# Shaping a nanobody against ribosomal protein L6

The target is L6 from Neoehrlichia, a protein of the bacterial 50S ribosomal subunit.

Target sequence: MSRIGSMPIIIPQNISVELLENNVTVSSSKGSSSFILNYGIECKIQDGKLFLINNKKLAKSKAMWGTYRSCINNLIQGYSQGFCAELEVKGVGYKVENYNDKSLLVSVGYSHGIIYSVPDDIDVKCVKSTQILINGISKERVSMLASEICSLRKYNVYKGKGIFIKGKVMRRKEINKKK

The binder is a nanobody of 126 residues.

Starting sequence: EVQLVESGGGLVQPGGSLRLSCAASGRTSDLIYMAWFRQAPGQEREFVAGIRGSTQLILYADSVRGRFTNSRDNSKNTLYLQMNSLRAEDTAVYYCAATRDKDPGGAFEPDYYDYWGQGTLVTVSS

Here is the predicted structure of the unmutated complex.
């Protein structure tokens, strides 16, 4: 049974949600994205909360109910607080530096230094040459970038060297509070 | 099988520009890395630039940073190398390479790549 689809989504004050039949548009000062609901699933906004309603009660619509709820929730979170991943670089001689506004210089034991170009929609910052913070609106893109950077030198627990993700991709405020 | 065909090489004066293209055909949907290598006479092939999957992770050798731009058009399965501010030491045969291997530790080494083009000659001289 999918309980996720029936759970309301709290709409933050800085987020506008517009409904036009089966089209849901999430907007903020940072931009907007639209999402189309199919399979007889409808959307309501009541008292600052967004509800997904499954009118058809078909097997396909039940599966999509939870999926739609998760997608919309991620859009709202991305345009509200954003998503963040934190990476750690361990090893003697291993470091990461800001090279310019949109590039990193990565030194992780190869014969070359690596200049990694940061995508325009993602913000990447190096802290203390051993920590990388990745921020973006899309949870999927933040996670993909984090994984790609880690793959430059996968962490080897026996040697204690490499790049790894500290925890899971989180809302930006949650990571800032864990100091 | 994968076939790679380079084009765009030629003769150019120092300070000039060239744009190389590498068209990939065949079973290309699961390629992980595509890269440019170059080989001057009497030298081993050396890494120039690489791309993993989308254009999110782009790698450059230090010798070409700021002068070369590596990009990929996924709709055409084509890898591009825009070369600016060319120098005499950039003279080489430029090869396109591709692999399905996920380990980036090997992405800088020629032996890591399974598929190679025939090469395109770039000559930088006055």
């Amino acid at each position: 049974m999918s309980r996720i689809g029936s759970m309301p989504i709290i709409i933050p004050q800085n987020i506008s949600v517009e409904l036009l039949e089966n089209n849901v548009t999430v907007s903020s000062s940072k931009g907007s994205s639209s999402f189309i609901l199919n399979y007889g699933i409808e959307c309501k906004i009541q008292d600052g909360k967004l509800f997904l309603i499954n009118n058809k009660k078909l097997a396909k619509s039940k599966a999509m109910w939870g999926t739609y709820r998760s997608c919309i929730n991620n859009l709202i979170q991305g345009y509200s607080q954003g998503f963040c991943a934190e990476l750690e670089v361990k090893g003697v001689g291993y470091k990461v530096e800001n090279y310019n506004d949109k590039s990193l210089l990565v030194s992780v034991g190869y014969s070359h230094g690596i200049i990694y170009s940061v995508p325009d929609d993602i913000d990447v910052k190096c802290v203390k040459s051993t920590q990388i913070l990745i921020n973006g609106i899309s949870k999927e893109r933040v996670s993909m970038l984090a994984s790609e950077i880690c793959s430059l030198r996968k962490y080897n627990v026996y040697k204690g060297k490499g790049i790894f993700i500290k925890g899971k991709v989180m809302r930006r405020k949650e990571i800032n509070k864990k100091k | 099988e994968v076939q790679l065909v380079e084009s765009g090489g030629g003769l150019v004066q120092p300070g000039g520009s060239l744009r190389l293209s590498c068209a990939a055909s065949g079973r290309t949907s699961d390629l992980i890395y595509m890269a440019w290598f170059r080989q001057a006479p009497g030298q081993e092939r050396e890494f120039v630039a690489g791309i993993r999957g989308s254009t999110q992770l782009i790698l450059y050798a230090d010798s070409v940073r700021g002068r070369f731009t590596n990009s990929r058009d996924n709709s055409k399965n084509t890898l591009y190398l825009q070369m600016n501010s060319l120098r005499a030491e950039d003279t080489a045969v430029y090869y396109c390479a591709a692999t399905r291997d996920k380990d980036p530790g090997g992405a800088f080494e020629p032996d890591y790549y399974d598929y190679w083009g025939q090469g395109t000659l770039v000559t930088v001289s006055s």

The site on L6 includes a loop from Y110 to G113, a strand from I114 to S117, and a helical surface bearing L145, E148, S151 and L152. Numbering runs sequentially along each chain, without an antibody scheme.

Each step applies edits to the template, meaning the best design so far. All structures and binding changes here are computed, and none is measured.

## The CDR2 and CDR3 loops

Step 1, I58→H/F108→M, gives a predicted loss. These binder positions lie in CDR2 and CDR3, respectively. Neither this variant nor the starting design can be placed reliably on L6, so contacts cannot explain the result.

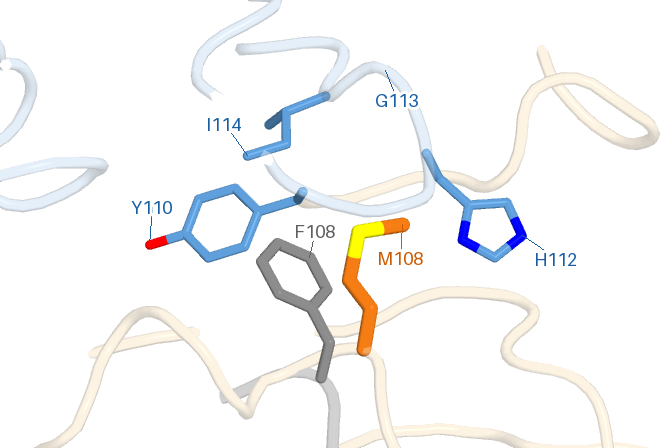
F108→M near target Y110, H112 and I114, with the old side chain gray, the new one orange and target residues blue. Throughout, dashed lines are the polar contacts of just the one model drawn; the description keeps to bonds found in a majority of the models.

Step 2 makes G105→E/F108→Y in CDR3, for another predicted loss. The loop acquires a negative charge and a hydroxyl group, but where they would sit is uncertain.

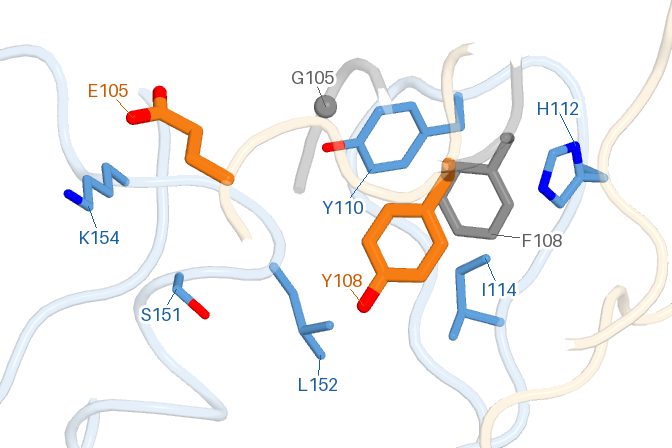
G105→E/F108→Y with target Y110, I114, S151 and L152.

With R52→K/P104→A/F108→K, step 3 is also a predicted loss. CDR2 keeps its charge, while CDR3 gives up a rigid proline and an aromatic ring. No dependable binding geometry emerges.

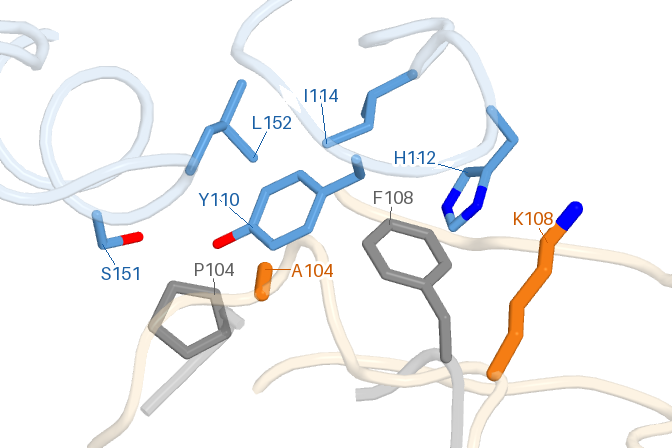
P104→A/F108→K beside target Y110, H112, I114 and L152.

Step 4 combines I58→L/L59→G/F108→V and ends in a predicted loss. Both loops shed hydrophobic bulk, though the placement remains too doubtful to tie this to any contact.

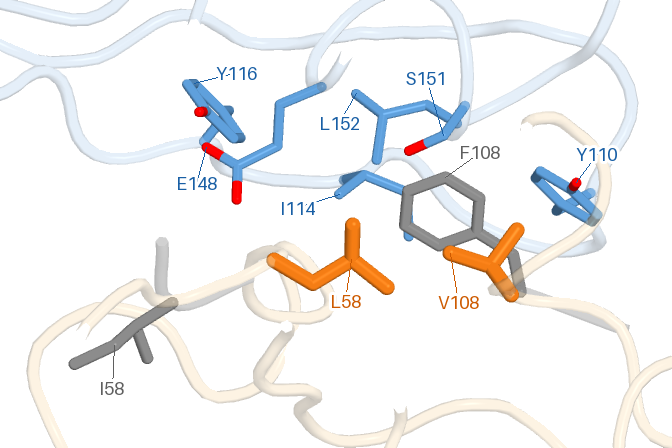
I58→L/F108→V near target Y110, I114 and Y116, with the old binder laid onto the new pose.

In step 5, L57→F/L59→P/F108→K likewise brings a predicted loss. Proline constrains the CDR2 backbone and lysine adds charge to CDR3, again without a trustworthy pose. The starting design is still the template.

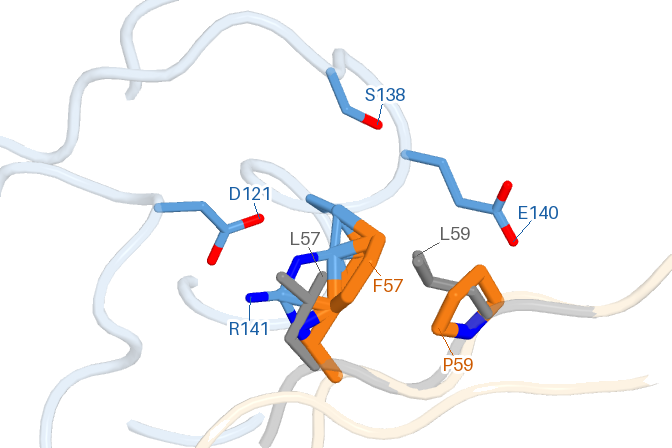
L57→F/L59→P near target D121, E140 and R141, with the old binder overlaid on the new pose.

Step 6, Q56→D/L57→M in CDR2, leaves predicted binding about level, and the template stays. This variant does have a readable pose: binder M57 rests against target Y116 and E148, while binder D56 only grazes target P119.

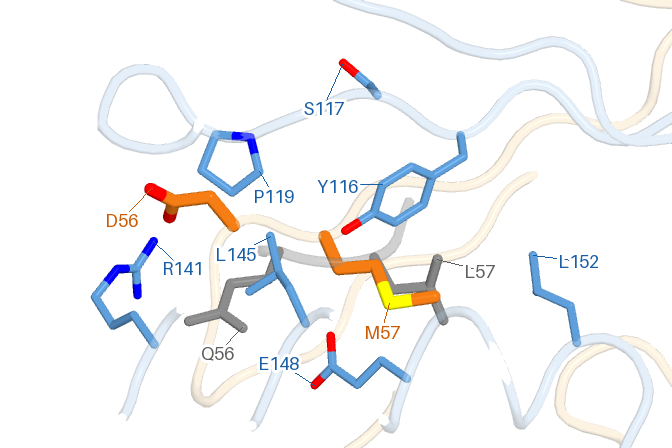
Q56→D/L57→M with target Y116, P119 and E148.

Step 7 pairs Q56→N/P104→V for a predicted gain, and becomes the template. The nanobody now has a defined placement, with its V104 against S151 and L152 on the target helix. Its N56 makes no lasting contact. A small hydrophobic valine plausibly suits the target's leucine, and removing proline may let CDR3 rearrange, but the two edits cannot be credited separately.

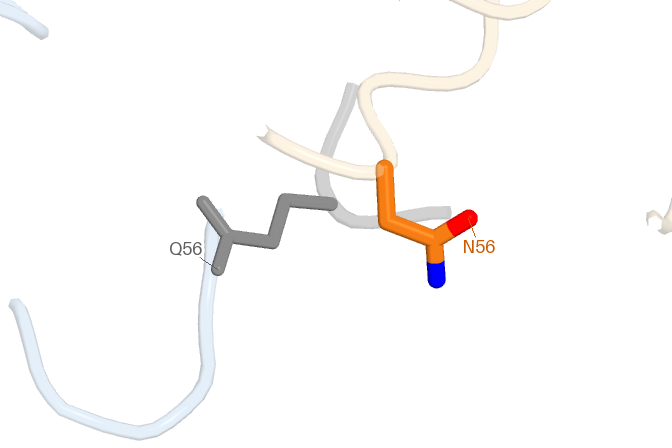
Q56→N, with the old binder overlaid on the new pose and no target residue near enough to draw.

## Between the target's strand and helix

Step 8 tries I58→V/G105→L/F108→A, and the predicted loss is large. In the template, binder I58 forms a backbone hydrogen bond with target S117, binder G105 brushes target Y110 and S151, and binder F108 lies against target Y110 and I114. The variant has no reliable placement. Losing the ring may leave a hydrophobic gap, and leucine may crowd a spot where glycine fits.

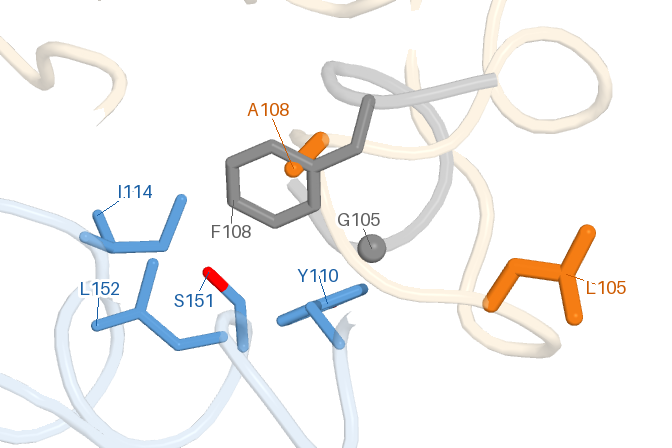
G105→L/F108→A with target Y110, I114, S151 and L152.

Step 9 makes R52→K alone, with essentially no predicted change. The lysine in CDR2 preserves arginine's salt bridge to target E148, though not its packing there. Binder R65 also loses touch with target L105, and binder V104 with target S151. Those packing contacts seem dispensable in this pose. The template keeps its arginine.

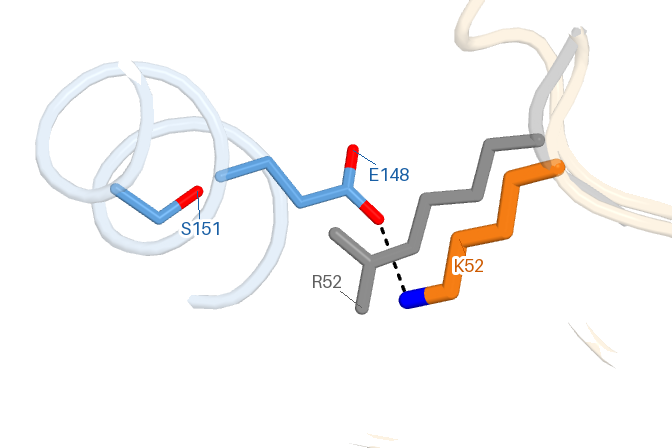
R52→K beside target E148 and S151.

For step 10, L57→I/L59→D/F108→Y produces a large predicted loss. The template's L57 sits against target Y116 and E148, its L59 against I114 and Y116, and its F108 against Y110 and I114. After the edits, the pose is uncertain. Burying aspartate's charge on a hydrophobic strand is a likely cost, although the other edits may contribute.

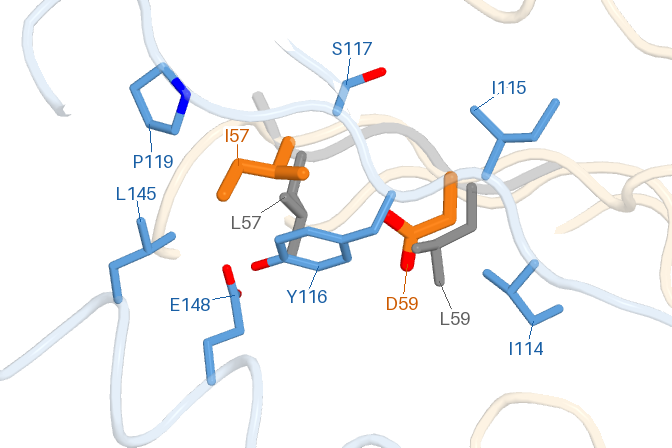
L57→I/L59→D with target I114, Y116 and E148.

Step 11 edits CDR2 with R52→K/S54→G/T55→S, yielding a predicted gain and a new template. Binder S55 retains threonine's hydrogen bond to target E148, as its hydroxyl allows. Binder K52 gives up the salt bridge to that glutamate, and position 54 has no steady contact before or after.

The pose shifts as well. Binder N56 now nestles against target Y116 and S117 and takes over the backbone hydrogen bond to S117 from binder I58. Binder L57 leaves target E148, and binder L59 leaves target Y116. Since R52→K alone is neutral, the gain probably involves the other edits, perhaps through a more flexible loop settling along the strand.

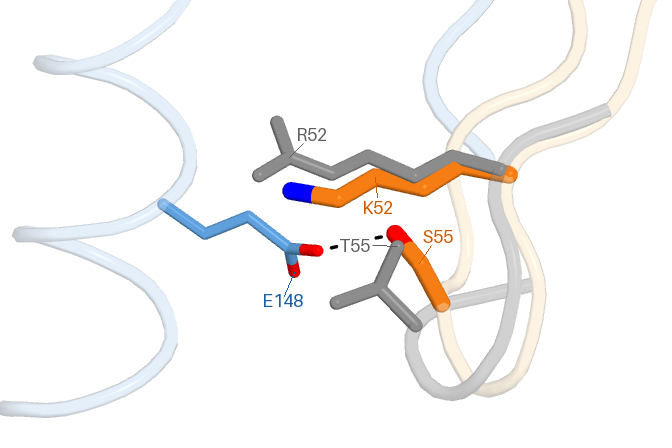
R52→K/T55→S near target E148, with the old binder laid onto the new pose.

## CDR2 along the strand

Step 12, L57→F/L59→S, comes out as a large predicted loss. The template's L57 contacts target Y116 and L152, whereas phenylalanine reaches Y116, P119, L145 and E148. At binder position 59, serine meets target Y116 in place of I114.

The nanobody moves, bringing its F47 onto target I114 and its K52 into a salt bridge with E148. However, binder S55 loses its hydrogen bond to E148, and binder N56 loses its packing on Y116 and its backbone bond to S117. The new contacts apparently cannot repay the disrupted ones.

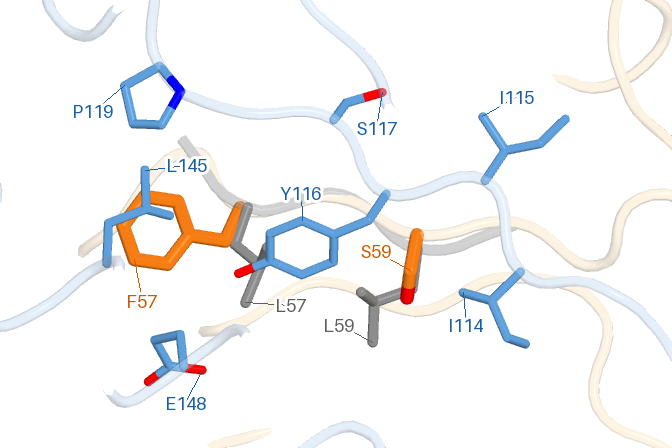
L57→F/L59→S near target I114, Y116, P119 and L145, with the old binder overlaid on the new pose.

Step 13 introduces L57→V/G106→R, a predicted gain that is carried forward. Binder V57 touches the same target residues as leucine did, Y116 and L152, and neighboring binder I58 gains packing against target I115. In CDR3, position 106 has no stable target contact either way. The shorter valine may let CDR2 lie closer to the strand, but an indirect effect of arginine is also possible.

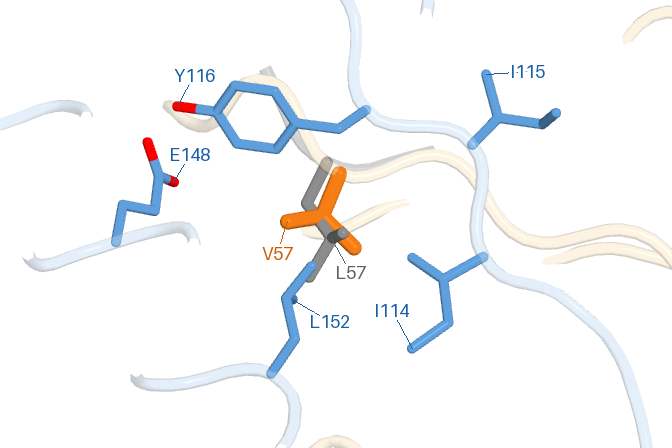
L57→V with target I115, Y116 and L152.

The lone edit I58→L in step 14 is predicted to be roughly neutral, so the template is unchanged. Both residues press against target I115 and hydrogen-bond to it backbone to backbone, which likely explains the tolerance. An added contact between binder R65 and target I115 brings no clear benefit.

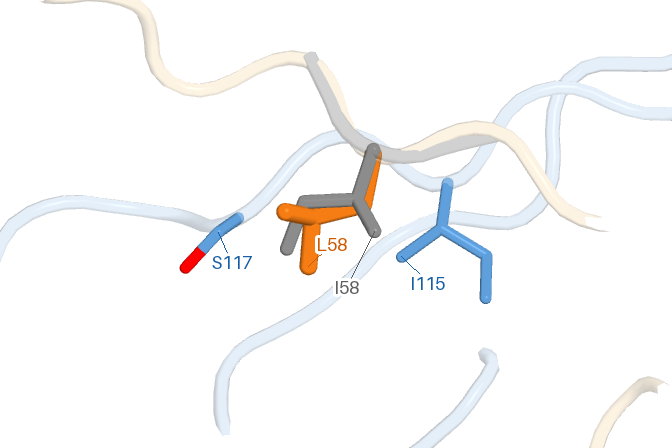
I58→L beside target I115 and S117.

In step 15, N56→V/I58→M/G105→L leads to a large predicted loss. The template's N56 hydrogen-bonds to target Y116, pairs with the S117 backbone, and packs against both residues and P119. Its I58 holds target I115, and its G105 skims target Y110. The variant cannot be placed with confidence. Valine lacks asparagine's polar amide, which may matter, but G105→L also appears in the large loss of step 8.

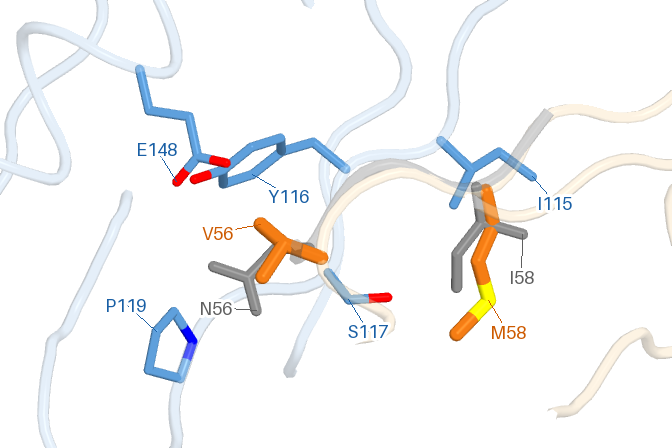
N56→V/I58→M with target I115, Y116, S117 and P119.

Step 16 makes G53→L in CDR2, and a predicted gain makes it the template. Neither glycine nor leucine holds a target contact, so the contacts leave this unexplained. Leucine might restrict the loop to a useful shape.

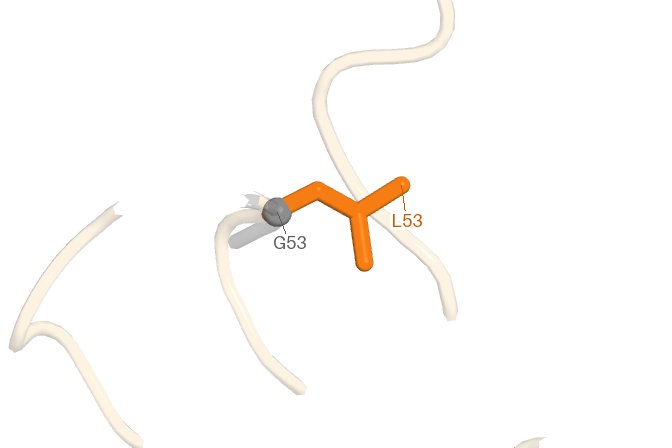
G53→L, with no target residue close enough to draw.

## CDR3 and the target loop

Step 17 applies V104→F/F108→T, with a large predicted loss. In the template, binder V104 fits among target Y110, I114 and L152, while binder F108 leans on target Y110 and H112. No reliable pose survives the edits. Phenylalanine may be too big for valine's space, and threonine probably cannot replace a ring against aromatic neighbors.

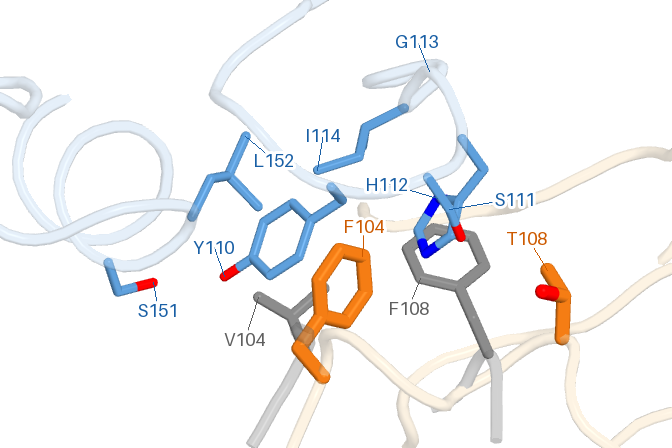
V104→F/F108→T with target Y110, H112, I114 and L152.

## The whole interface

The best design is the template from step 16, carrying R52→K/G53→L/S54→G/T55→S/Q56→N/L57→V/P104→V/G106→R. It shows a large predicted gain over the start, and its interface is modelled with moderate confidence.

Final sequence: EVQLVESGGGLVQPGGSLRLSCAASGRTSDLIYMAWFRQAPGQEREFVAGIKLGSNVILYADSVRGRFTNSRDNSKNTLYLQMNSLRAEDTAVYYCAATRDKDVGRAFEPDYYDYWGQGTLVTVSS

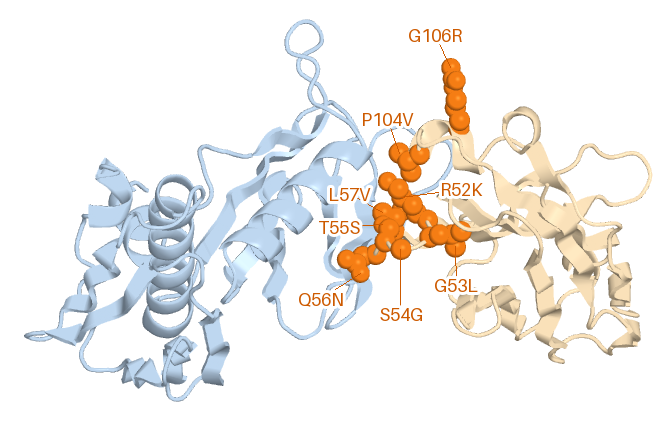
The final complex, with the target pale blue, the binder pale orange and side chains that differ from the start as orange spheres.

The predictions favor a binder that lays CDR2 along the target strand. Binder position 55 offers a hydroxyl to target E148, and asparagine at 56 hydrogen-bonds to target Y116 and S117. Aliphatic side chains follow: a compact valine at 57 against target Y116, E148 and L152, isoleucine or leucine at 58 against I115, and leucine at 59 against I114. Leucine at binder position 53 helps without a steady contact.

The unedited framework extends this surface, with binder Y60 on target I115, binder A61 and D62 at target H112, and binder R65 across target Y99, L105 and I115. D62 and R65 also hydrogen-bond to the backbone of target G113. In CDR3, the favored arrangement is a small hydrophobic residue at 104, glycine at 105 and phenylalanine at 108, around target Y110.

The predictions argue against replacing binder F108, adding bulk at 105, putting a large ring at 57 or 104, or trading L59 for a polar residue, glycine or proline. Each of these warnings comes from combined edits, so the blame at any single position remains an inference.